# Reshaping a nanobody against a Leptospira nucleotidyltransferase domain protein

Our target was a nucleotidyltransferase domain protein from Leptospira. Its site combined a helical face, where hydrophobic and charged side chains sat together, with a neighboring strand and loop.

The target sequence: MFPLSKNQILTQLKDDKAILSHFGVAQIGLFGSFVRDESNENSDIDILVEFLPEQKTFRNYMDLKIYLEDSFHRKIDLVIKDSLKVRIKDQILSEAVYAA

The starting nanobody: QVQLQESGGGLVQAGGSLRLSCAASGTSFSPDDMGWYRQAPGKERELVAGINSDGSKEYADSVKSRFTISRDNAKNTVYLQMNSLKPEDTAVYYCAALRVRYVVSGYWGQGTQVTVSS

Backbone model:
């Protein structure tokens, strides 16, 4: 069994487009240790999400987090793009890789 | 590092009531949104109730009119008043919270068991 990788995560997110649309997801991507190839068996998965207008809700956020944690069997650090503060946003956006 | 501590779970007969509390600690700032999810054996974790920072509320259809969510921002605490309990309400109840500061972060509590006997 191959360890969980950046490409496996991105492929799963791409394949799940219809399911992700149910949670109001407009765009979704990966950042952090998996993108930098610094992950290990215990690394959290850092996910960057952008919701459709009026779809940024408590239910959609938490249901998406549950879905992703169940899908990858890992803790998900789920970060909303338009809620990022300017100082942190540039760093995260510079490294993020979106699922196509 | 927000920590969520649930309390108020237990065993109760059908038709009875329980009040769950969840206090957020490890932060000087109130969470923005708080709520409750539950998970019965063999089922997916599902929303029970949510309350936003502006006080607006959302409930699962199965608990509408029987459960009431409220919050005390001075104590960083969310409450779930559960009335007219049914055996189908038996589950582990999880507190959930969102904190918006520099990033949006979601947190889970450890869970508290609610058992409704017939």
């Amino acid at each position: 069994m191959f360890p969980l990788s950046k490409n496996q995560i991105l492929t799963q997110l791409k394949d799940d487009k219809a399911i992700l649309s149910h949670f109001g997801v407009a765009q979704i991507g990966l950042f952090g240790s998996f993108v930098r190839d610094e992950s290990n068996e215990n690394s959290d998965i850092d996910i960057l999400v952008e919701f459709l207008p009026e779809q940024k809700t408590f239910r959609n956020y938490m249901d998406l987090k549950i879905y992703l944690e169940d899908s990858f069997h890992r803790k998900i650090d789920l970060v909303i793009k338009d809620s990022l503060k300017v100082r942190i946003k540039d760093q995260i956006l510079s490294e993020a890789v979106y699922a196509a | 590092q927000v920590q969520l501590q649930e309390s108020g779970g237990g065993l109760v007969q059908a038709g009875g009531s329980l009040r769950l509390s969840c206090a957020a600690s490890g932060t000087s700032f109130s969470p923005d949104d708080m709520g409750w999810y539950r998970q019965a054996p063999g089922k997916e974790r599902e929303l029970v109730a949510g309350i936003n920072s502006d006080g607006s509320k959302e409930y699962a259809d199965s608990v509408k009119s029987r459960f009431t969510i409220s919050r005390d921002n001075a104590k960083n605490t969310v409450y779930l008043q559960m009335n007219s309990l049914k055996p189908e309400d038996t589950a582990v109840y999880y507190c959930a919270a969102l904190r918006v500061r520099y990033v949006v972060s979601g947190y889970w509590g450890q869970g508290t068991q609610v058992t409704v006997s017939s």

All structures and binding outcomes here came from computation, not measurement. Residues were numbered sequentially along each chain, without an antibody numbering scheme.

On the target, the helical face presented Phe58, Arg59, Tyr61, Met62, Asp63, Lys65 and Ile66, and the neighboring region included Val79, Ile80, Ser83, Leu84 and Lys85. The starting nanobody met the helix with both its framework and its binding loops, the CDRs, while CDR3 also reached the strand and loop. A script chose the substitutions, and each step was built on and compared with the best sequence so far, the working design.

## Step 1: p.Leu98Trp, p.Val103Trp and p.Gly106Leu

The CDR3 substitutions p.Leu98Trp, p.Val103Trp and p.Gly106Leu were together predicted to impair binding. The binder's Leu98 had rested against target Phe58, Tyr61 and Met62, Val103 had met target Leu84, and the Gly106 backbone had hydrogen-bonded to target Tyr61. With all three enlarged, the nanobody could not be placed reliably. Crowding was plausible, but no single substitution could be blamed.

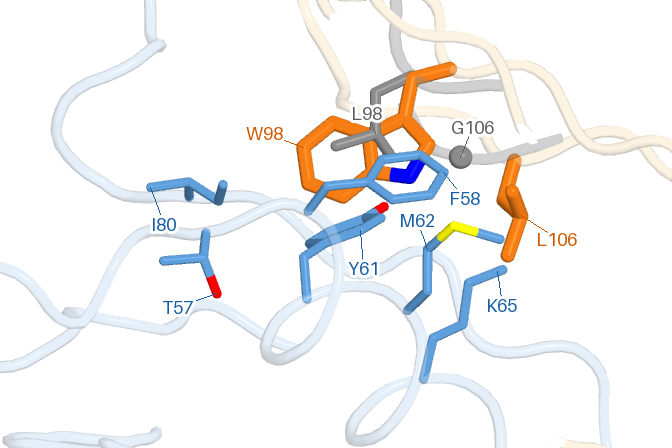
Substitutions p.Leu98Trp and p.Gly106Leu near target Phe58, Tyr61, Met62 and Lys65, with old side chains gray, new ones orange and target residues blue. Dashes in these pictures mark polar contacts in a single prediction; some don't hold up in repeat predictions, and the text doesn't count them.

## Step 2: p.Gly106Ser

In CDR3, p.Gly106Ser was predicted to improve binding, and it entered the working design. Glycine's backbone hydrogen bond to target Tyr61 gave way to serine's contact with target Lys65. Elsewhere, binder Asn52 gained a hydrogen bond to the target Phe58 backbone, while binder Arg45 left target Ile66 and binder Tyr102 lost its backbone bond to target Lys85. A small polar side chain may have suited this partly charged edge of the helix.

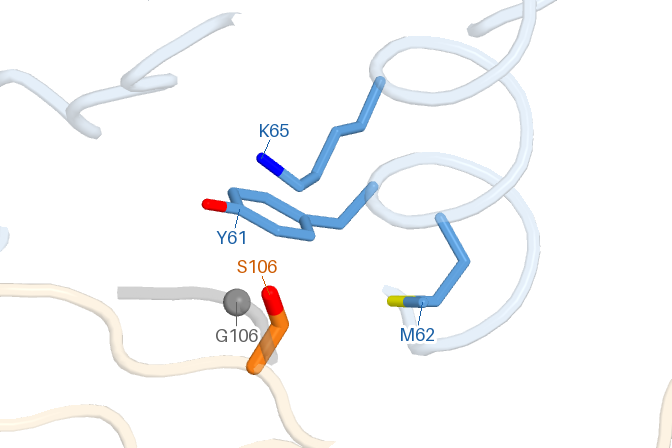
Substitution p.Gly106Ser beside target Tyr61, Met62 and Lys65.

## Step 3: p.Asp33Leu

The CDR1 variant p.Asp33Leu underperformed in silico. Leucine lay against target Phe58 just as aspartate had, so the greasier side chain found no new partner. Binder Glu58 stopped leaning on target Arg59, and binder Tyr102 shifted from target Lys85 to Leu84, hinting at a less favorable seating.

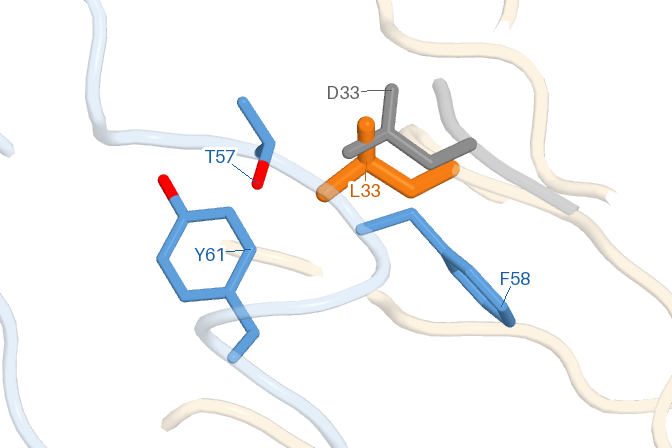
Substitution p.Asp33Leu with target Thr57, Phe58 and Tyr61.

## Step 4: p.Gly35Ile

Also in CDR1, p.Gly35Ile was predicted to diminish binding sharply. Glycine had only grazed target Phe58, and the isoleucine variant had no dependable docking arrangement. A branched side chain probably took up room that the target's ring needed.

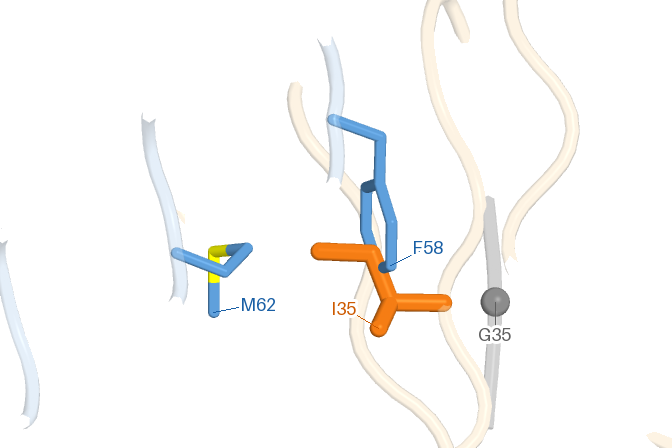
Substitution p.Gly35Ile, laid onto the earlier design's pose, near target Phe58 and Met62.

## Step 5: p.Gly35Ser

At the same position, p.Gly35Ser underperformed badly in silico. Even this small polar replacement for the glycine beside target Phe58 left the complex unresolved. Taken with isoleucine, it suggested that the absence of a side chain was what mattered.

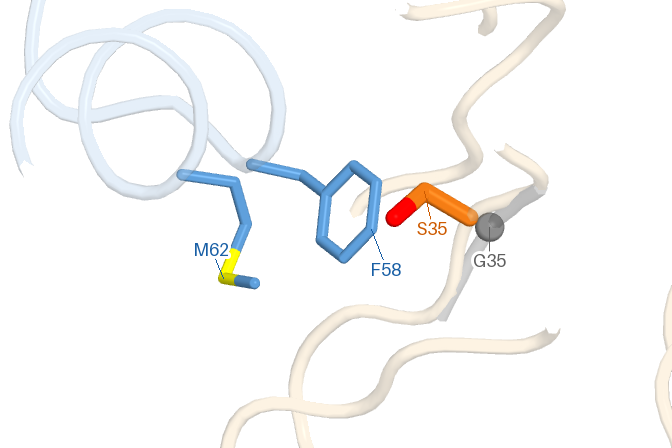
Substitution p.Gly35Ser, overlaid on the earlier design's pose, with target Phe58 and Met62.

## Step 6: p.Asn52Trp

In CDR2, p.Asn52Trp was predicted to impair binding severely. Asparagine had hydrogen-bonded to the backbone of target Phe58, whereas tryptophan yielded no trustworthy placement. The large indole presumably could not fit where the compact amide had.

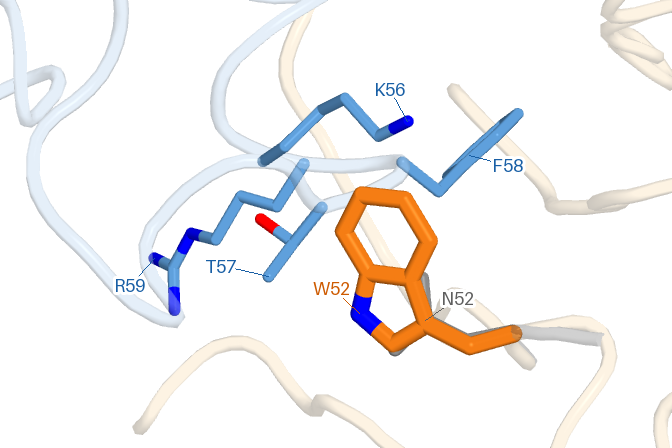
Substitution p.Asn52Trp, placed on the earlier design's pose, near target Thr57, Phe58 and Arg59.

## Step 7: p.Gly35Thr, p.Leu98Asn and p.Tyr102Phe

Combining p.Gly35Thr in CDR1 with p.Leu98Asn and p.Tyr102Phe in CDR3 was predicted to diminish binding greatly. The variant filled the space beside target Phe58, put a polar amide where leucine had met the hydrophobic helical face, and removed a hydroxyl from the ring near target Lys85. Its position on the target was uncertain, and the three effects could not be separated.

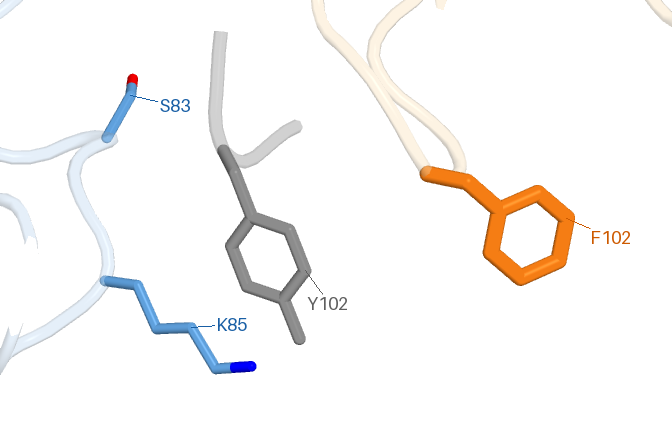
Substitution p.Tyr102Phe, laid onto the earlier design's pose, beside target Ser83 and Lys85.

## Step 8: p.Glu58Gln

With p.Glu58Gln in CDR2, the nanobody underperformed in silico. Glutamine kept glutamate's contact with target Arg59 and the hydrogen bond to its backbone, and even reached target Thr57. The contacts therefore did not explain the decline, though losing a negative charge beside arginine may have contributed.

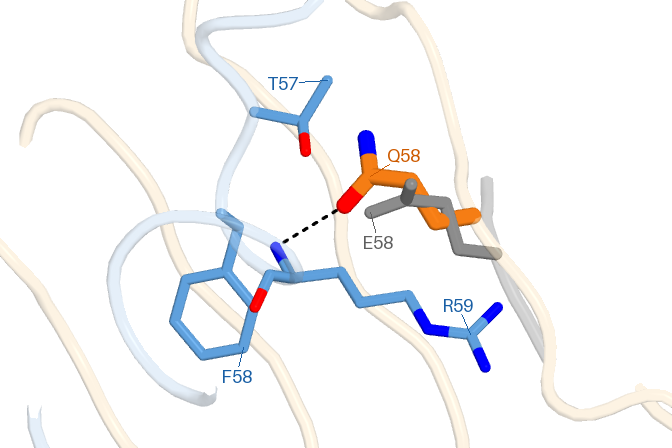
Substitution p.Glu58Gln with target Thr57, Phe58 and Arg59.

## Step 9: p.Leu98Phe

Back in CDR3, p.Leu98Phe was predicted to impair binding heavily. Leucine had nestled among target Phe58, Tyr61 and Met62, but phenylalanine gave no convincing complex. Since both were hydrophobic, size and shape seemed the likelier problem, with a rigid ring replacing a smaller, more adaptable chain.

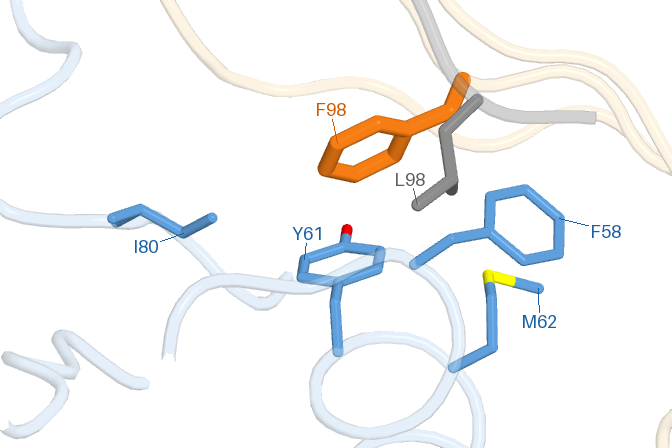
Substitution p.Leu98Phe among target Phe58, Tyr61, Met62 and Ile80.

## Step 10: p.Gly35Ser, p.Gly50Thr and p.Leu98Phe

A variant spanning all three CDRs, with p.Gly35Ser, p.Gly50Thr and p.Leu98Phe, underperformed by a wide margin in silico. Both glycines had skimmed target Phe58 and the leucine had pressed against it; afterward, no reliable arrangement emerged. Two of these substitutions had already fared poorly alone, so we learned little about CDR2 position 50.

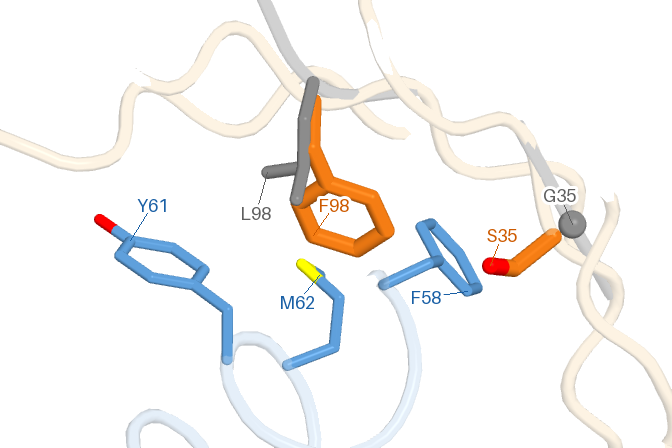
Substitutions p.Leu98Phe and p.Gly35Ser, overlaid on the earlier design's pose, near target Phe58, Tyr61 and Met62.

## Step 11: p.Val104Thr

The CDR3 substitution p.Val104Thr was predicted to boost binding greatly and was carried forward. Threonine preserved valine's contacts with target Tyr61 and Ile80, added Val79, and hydrogen-bonded to the target's Ile80 backbone and Ser83. The backbone of binder Val100 also bonded to target Ser83, although binder Glu58 and Leu98 lost their packing against target Arg59 and Met62, respectively.

Notice how small the chemical change was: a methyl became a hydroxyl within nearly the same branched shape. That probably let the residue keep its fit while satisfying polar groups along the target's strand.

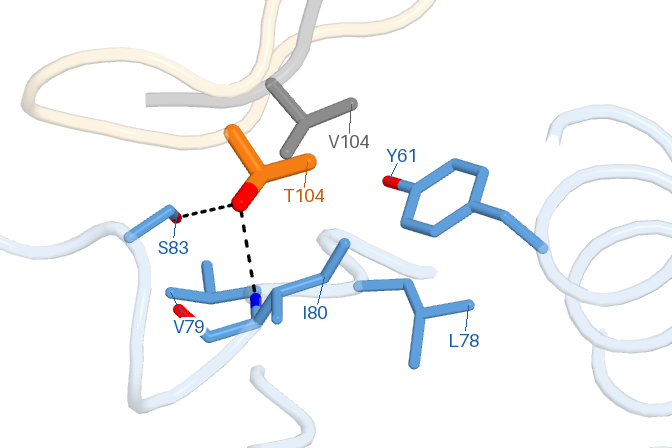
Substitution p.Val104Thr with target Tyr61, Val79, Ile80 and Ser83.

## Step 12: p.Asp33Thr, p.Tyr102Pro and p.Val103Ile

Together, p.Asp33Thr in CDR1 and p.Tyr102Pro and p.Val103Ile in CDR3 outperformed the working design in silico, and all were kept. Binder Thr33 stayed against target Phe58. Binder Pro102 retained the contact and backbone hydrogen bond that tyrosine by then had with target Lys85, but not its bond to Ser83. Binder Ile103 settled against target Val79 and Leu84, where valine had merely brushed Leu84 and Ile88.

Binder Glu58 also gained a salt bridge to target Arg59, and binder Arg101 a hydrogen bond to the target Ser83 backbone, while several bonds to the helix backbone disappeared. Proline may have stiffened the loop and isoleucine filled it out, but the credit belonged to the group.

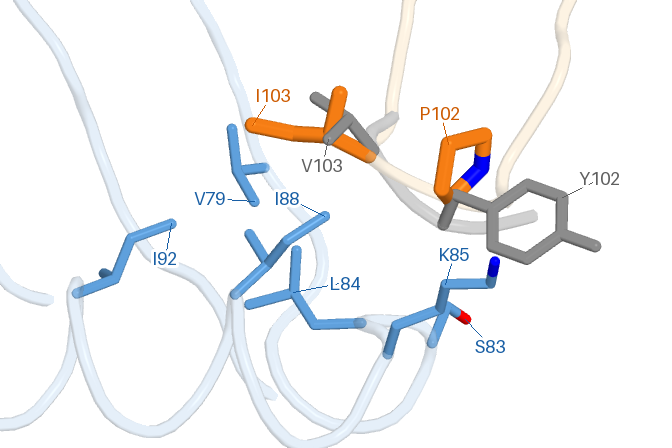
Substitutions p.Tyr102Pro and p.Val103Ile near target Val79, Ser83, Leu84 and Lys85.

## Step 13: p.Pro102Ser, p.Ile103Leu and p.Thr104Ser

The adjacent CDR3 substitutions p.Pro102Ser, p.Ile103Leu and p.Thr104Ser were predicted to diminish binding. Binder Ser102 met target Leu84 and still bonded to the Lys85 backbone, but binder Leu103 lost target Leu84 and scarcely reached Val79. Binder Ser104 kept only target Tyr61, giving up Val79 and Ile80 along with the backbone hydrogen bond. The ring and the beta-branched side chains may together have held this segment against the strand.

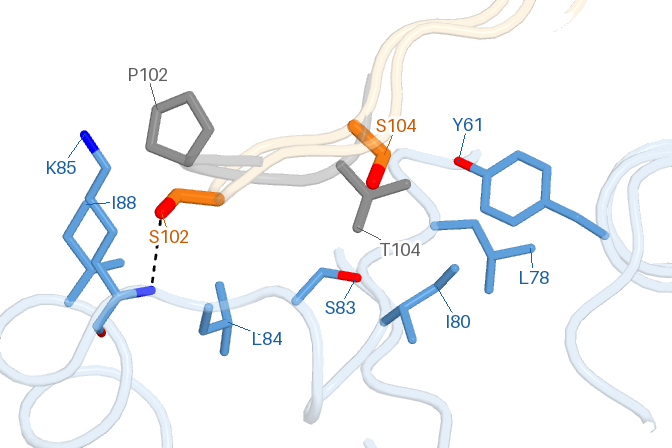
Substitutions p.Pro102Ser and p.Thr104Ser with target Tyr61, Ile80, Leu84 and Lys85.

## Step 14: p.Tyr59Arg, p.Pro102Ala and p.Ser106Gly

Carrying p.Tyr59Arg in CDR2 with p.Pro102Ala and p.Ser106Gly in CDR3, the nanobody underperformed severely in silico. Binder position 59 lost its backbone hydrogen bond to target Arg59, and Ala102 kept only a faint touch on target Lys85. Binder Gly106 traded serine's contact, then with target Met62, for a backbone bond to Tyr61. A looser CDR3 was one possible cause, though no substitution was isolated here.

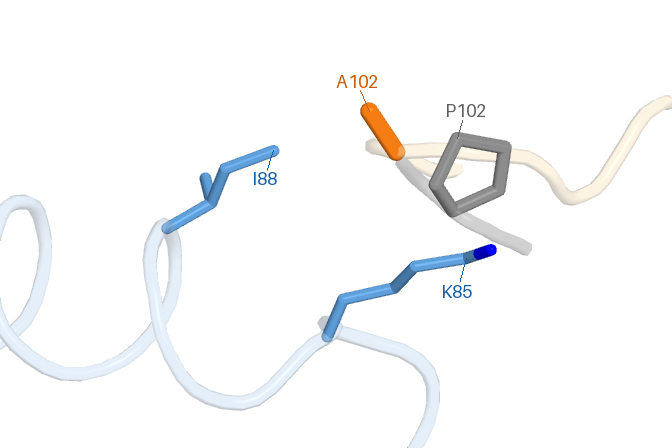
Substitution p.Pro102Ala beside target Lys85 and Ile88.

## Step 15: p.Pro31Phe and p.Val100Leu

Pairing p.Pro31Phe in CDR1 with p.Val100Leu in CDR3 was predicted to improve binding, and both joined the working design. Binder position 31 had no lasting target contact before or after. Binder Leu100 only brushed target Ile80 and Ser83, whereas valine had rested on Ser83. These contacts did not account for the gain.

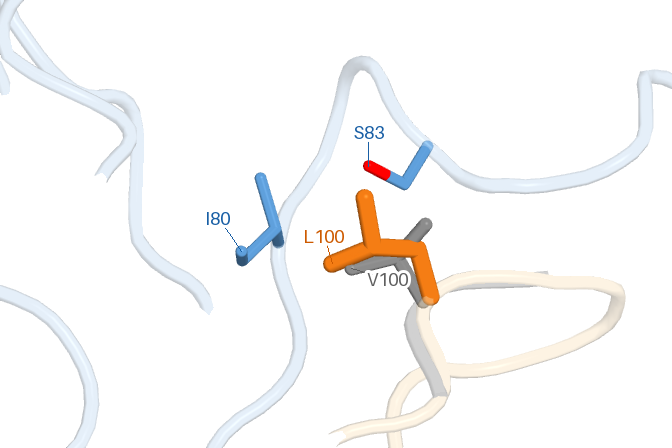
Substitution p.Val100Leu near target Ile80 and Ser83.

## Step 16: p.Ala96Leu

At the base of CDR3, p.Ala96Leu was predicted to impair binding sharply. Leucine kept alanine's contact with target Phe58 and extended to Met62. The extra bulk may have wedged the surfaces apart, a reminder that touching more residues need not mean fitting better.

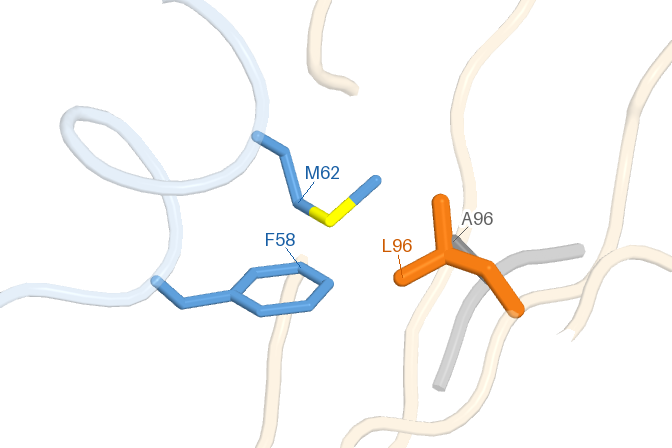
Substitution p.Ala96Leu with target Phe58 and Met62.

## Step 17: p.Leu98Phe and p.Ser106Asn

The CDR3 pair p.Leu98Phe and p.Ser106Asn greatly underperformed in silico. Binder Phe98 added target Ile80 to Phe58 and Tyr61, and binder Asn106 added a hydrogen bond to target Tyr61 while retaining Met62 and Lys65. However, binder Ala96 lost target Phe58. Phenylalanine was the natural suspect given step 9, although asparagine could not be cleared.

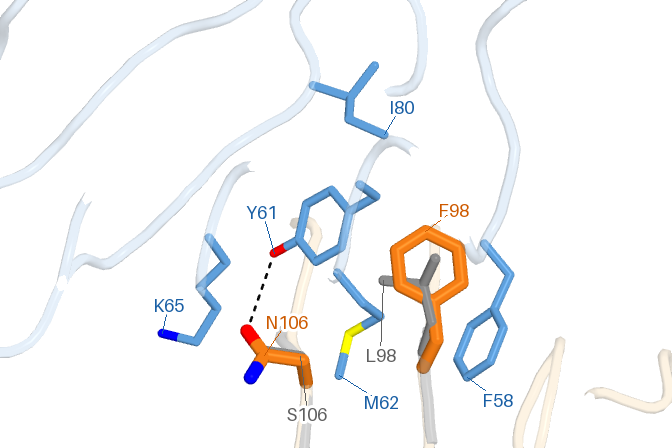
Substitutions p.Ser106Asn and p.Leu98Phe among target Phe58, Tyr61, Met62, Lys65 and Ile80.

## Step 18: p.Ala96Val and p.Thr104Asn

Introducing p.Ala96Val and p.Thr104Asn into CDR3 was predicted to diminish binding steeply. Binder Val96 reached beyond target Phe58 to Met62, as leucine had. Binder Asn104 hydrogen-bonded to target Ser83 and the Ile80 backbone but lost threonine's packing against Ile80, and binder Pro102 lost its backbone bond to target Lys85. Crowding at the helix, a poorer fit along the strand, or both could have been responsible.

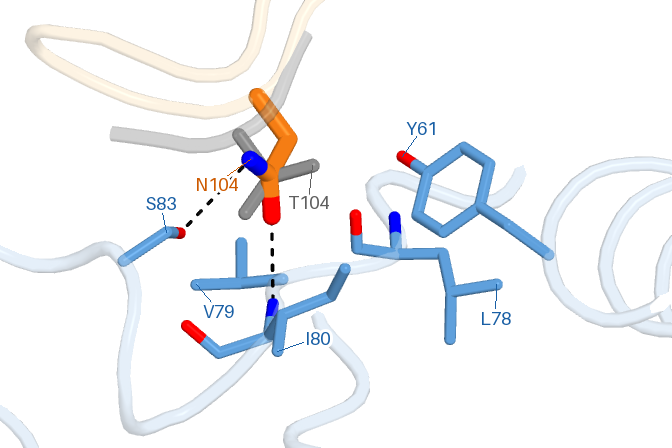
Substitution p.Thr104Asn near target Tyr61, Val79, Ile80 and Ser83.

## Step 19: p.Arg101Ser and p.Ser106Arg

With p.Arg101Ser and p.Ser106Arg in CDR3, the design underperformed badly in silico. Binder Ser101 hardly reached target Ser83, where arginine had rested. Binder Arg106 kept target Met62 and Lys65, added Tyr61 and formed a salt bridge with Glu69, but brought its positive charge close to that of Lys65. Binder Arg45 also left target Ile66. Repulsion and lost contacts may have outweighed the new bridge.

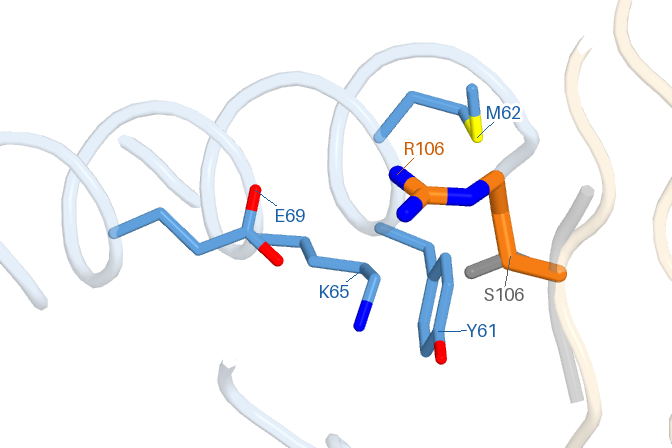
Substitution p.Ser106Arg with target Tyr61, Met62, Lys65 and Glu69.

## The resulting design and what the target favored

The best design overall came from step 15 and far outperformed the start in silico, with a confidently modelled interface. It carried p.Pro31Phe, p.Asp33Thr, p.Val100Leu, p.Tyr102Pro, p.Val103Ile, p.Val104Thr and p.Gly106Ser.

Its sequence: QVQLQESGGGLVQAGGSLRLSCAASGTSFSFDTMGWYRQAPGKERELVAGINSDGSKEYADSVKSRFTISRDNAKNTVYLQMNSLKPEDTAVYYCAALRLRPITSSYWGQGTQVTVSS

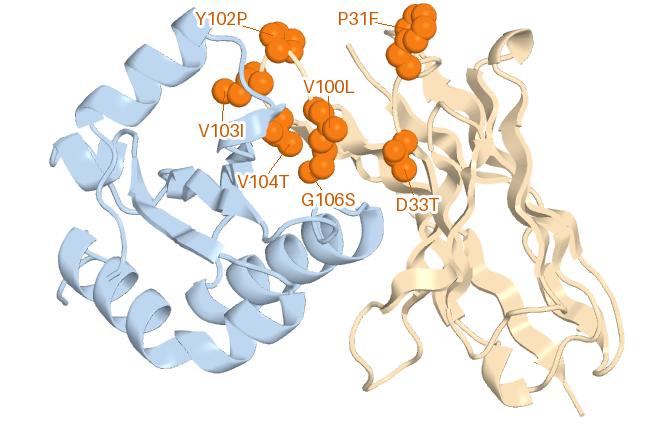
The whole final complex, with the target pale blue, the binder pale orange and side chains that differ from the start as orange spheres.

So what did this target want? At the helix, the predictions favored a close fit around target Phe58, supplied by binder Thr33, Tyr37, Leu47, a small Ala96 and an aliphatic Leu98, with Gly35 apparently leaving room. The framework aromatics Tyr37 and Trp108 covered target Met62 and Ile66, and Tyr37 hydrogen-bonded to target Asp63, though neither aromatic was varied. The small polar Ser106 suited the edge beside target Lys65.

At the strand and loop, the clearest predicted gain came from binder Thr104, which combined branched packing with a hydrogen bond to the target Ile80 backbone. Beside it, binder Ile103 covered target Val79 and Leu84, binder Pro102 paired with the target Lys85 backbone, and binder Arg101 rested on target Ser83, although these positions were tested only in combinations.

The predictions argued against adding a side chain at binder position 35, enlarging Ala96, placing a ring at 98 or leucine at 33, swapping Asn52 for tryptophan, and neutralizing Glu58. More tentatively, they disfavored positive charge beside target Lys65. Overall, they favored preserving the space around the target's Phe58 while matching both the shape and the backbone polarity of its strand and loop.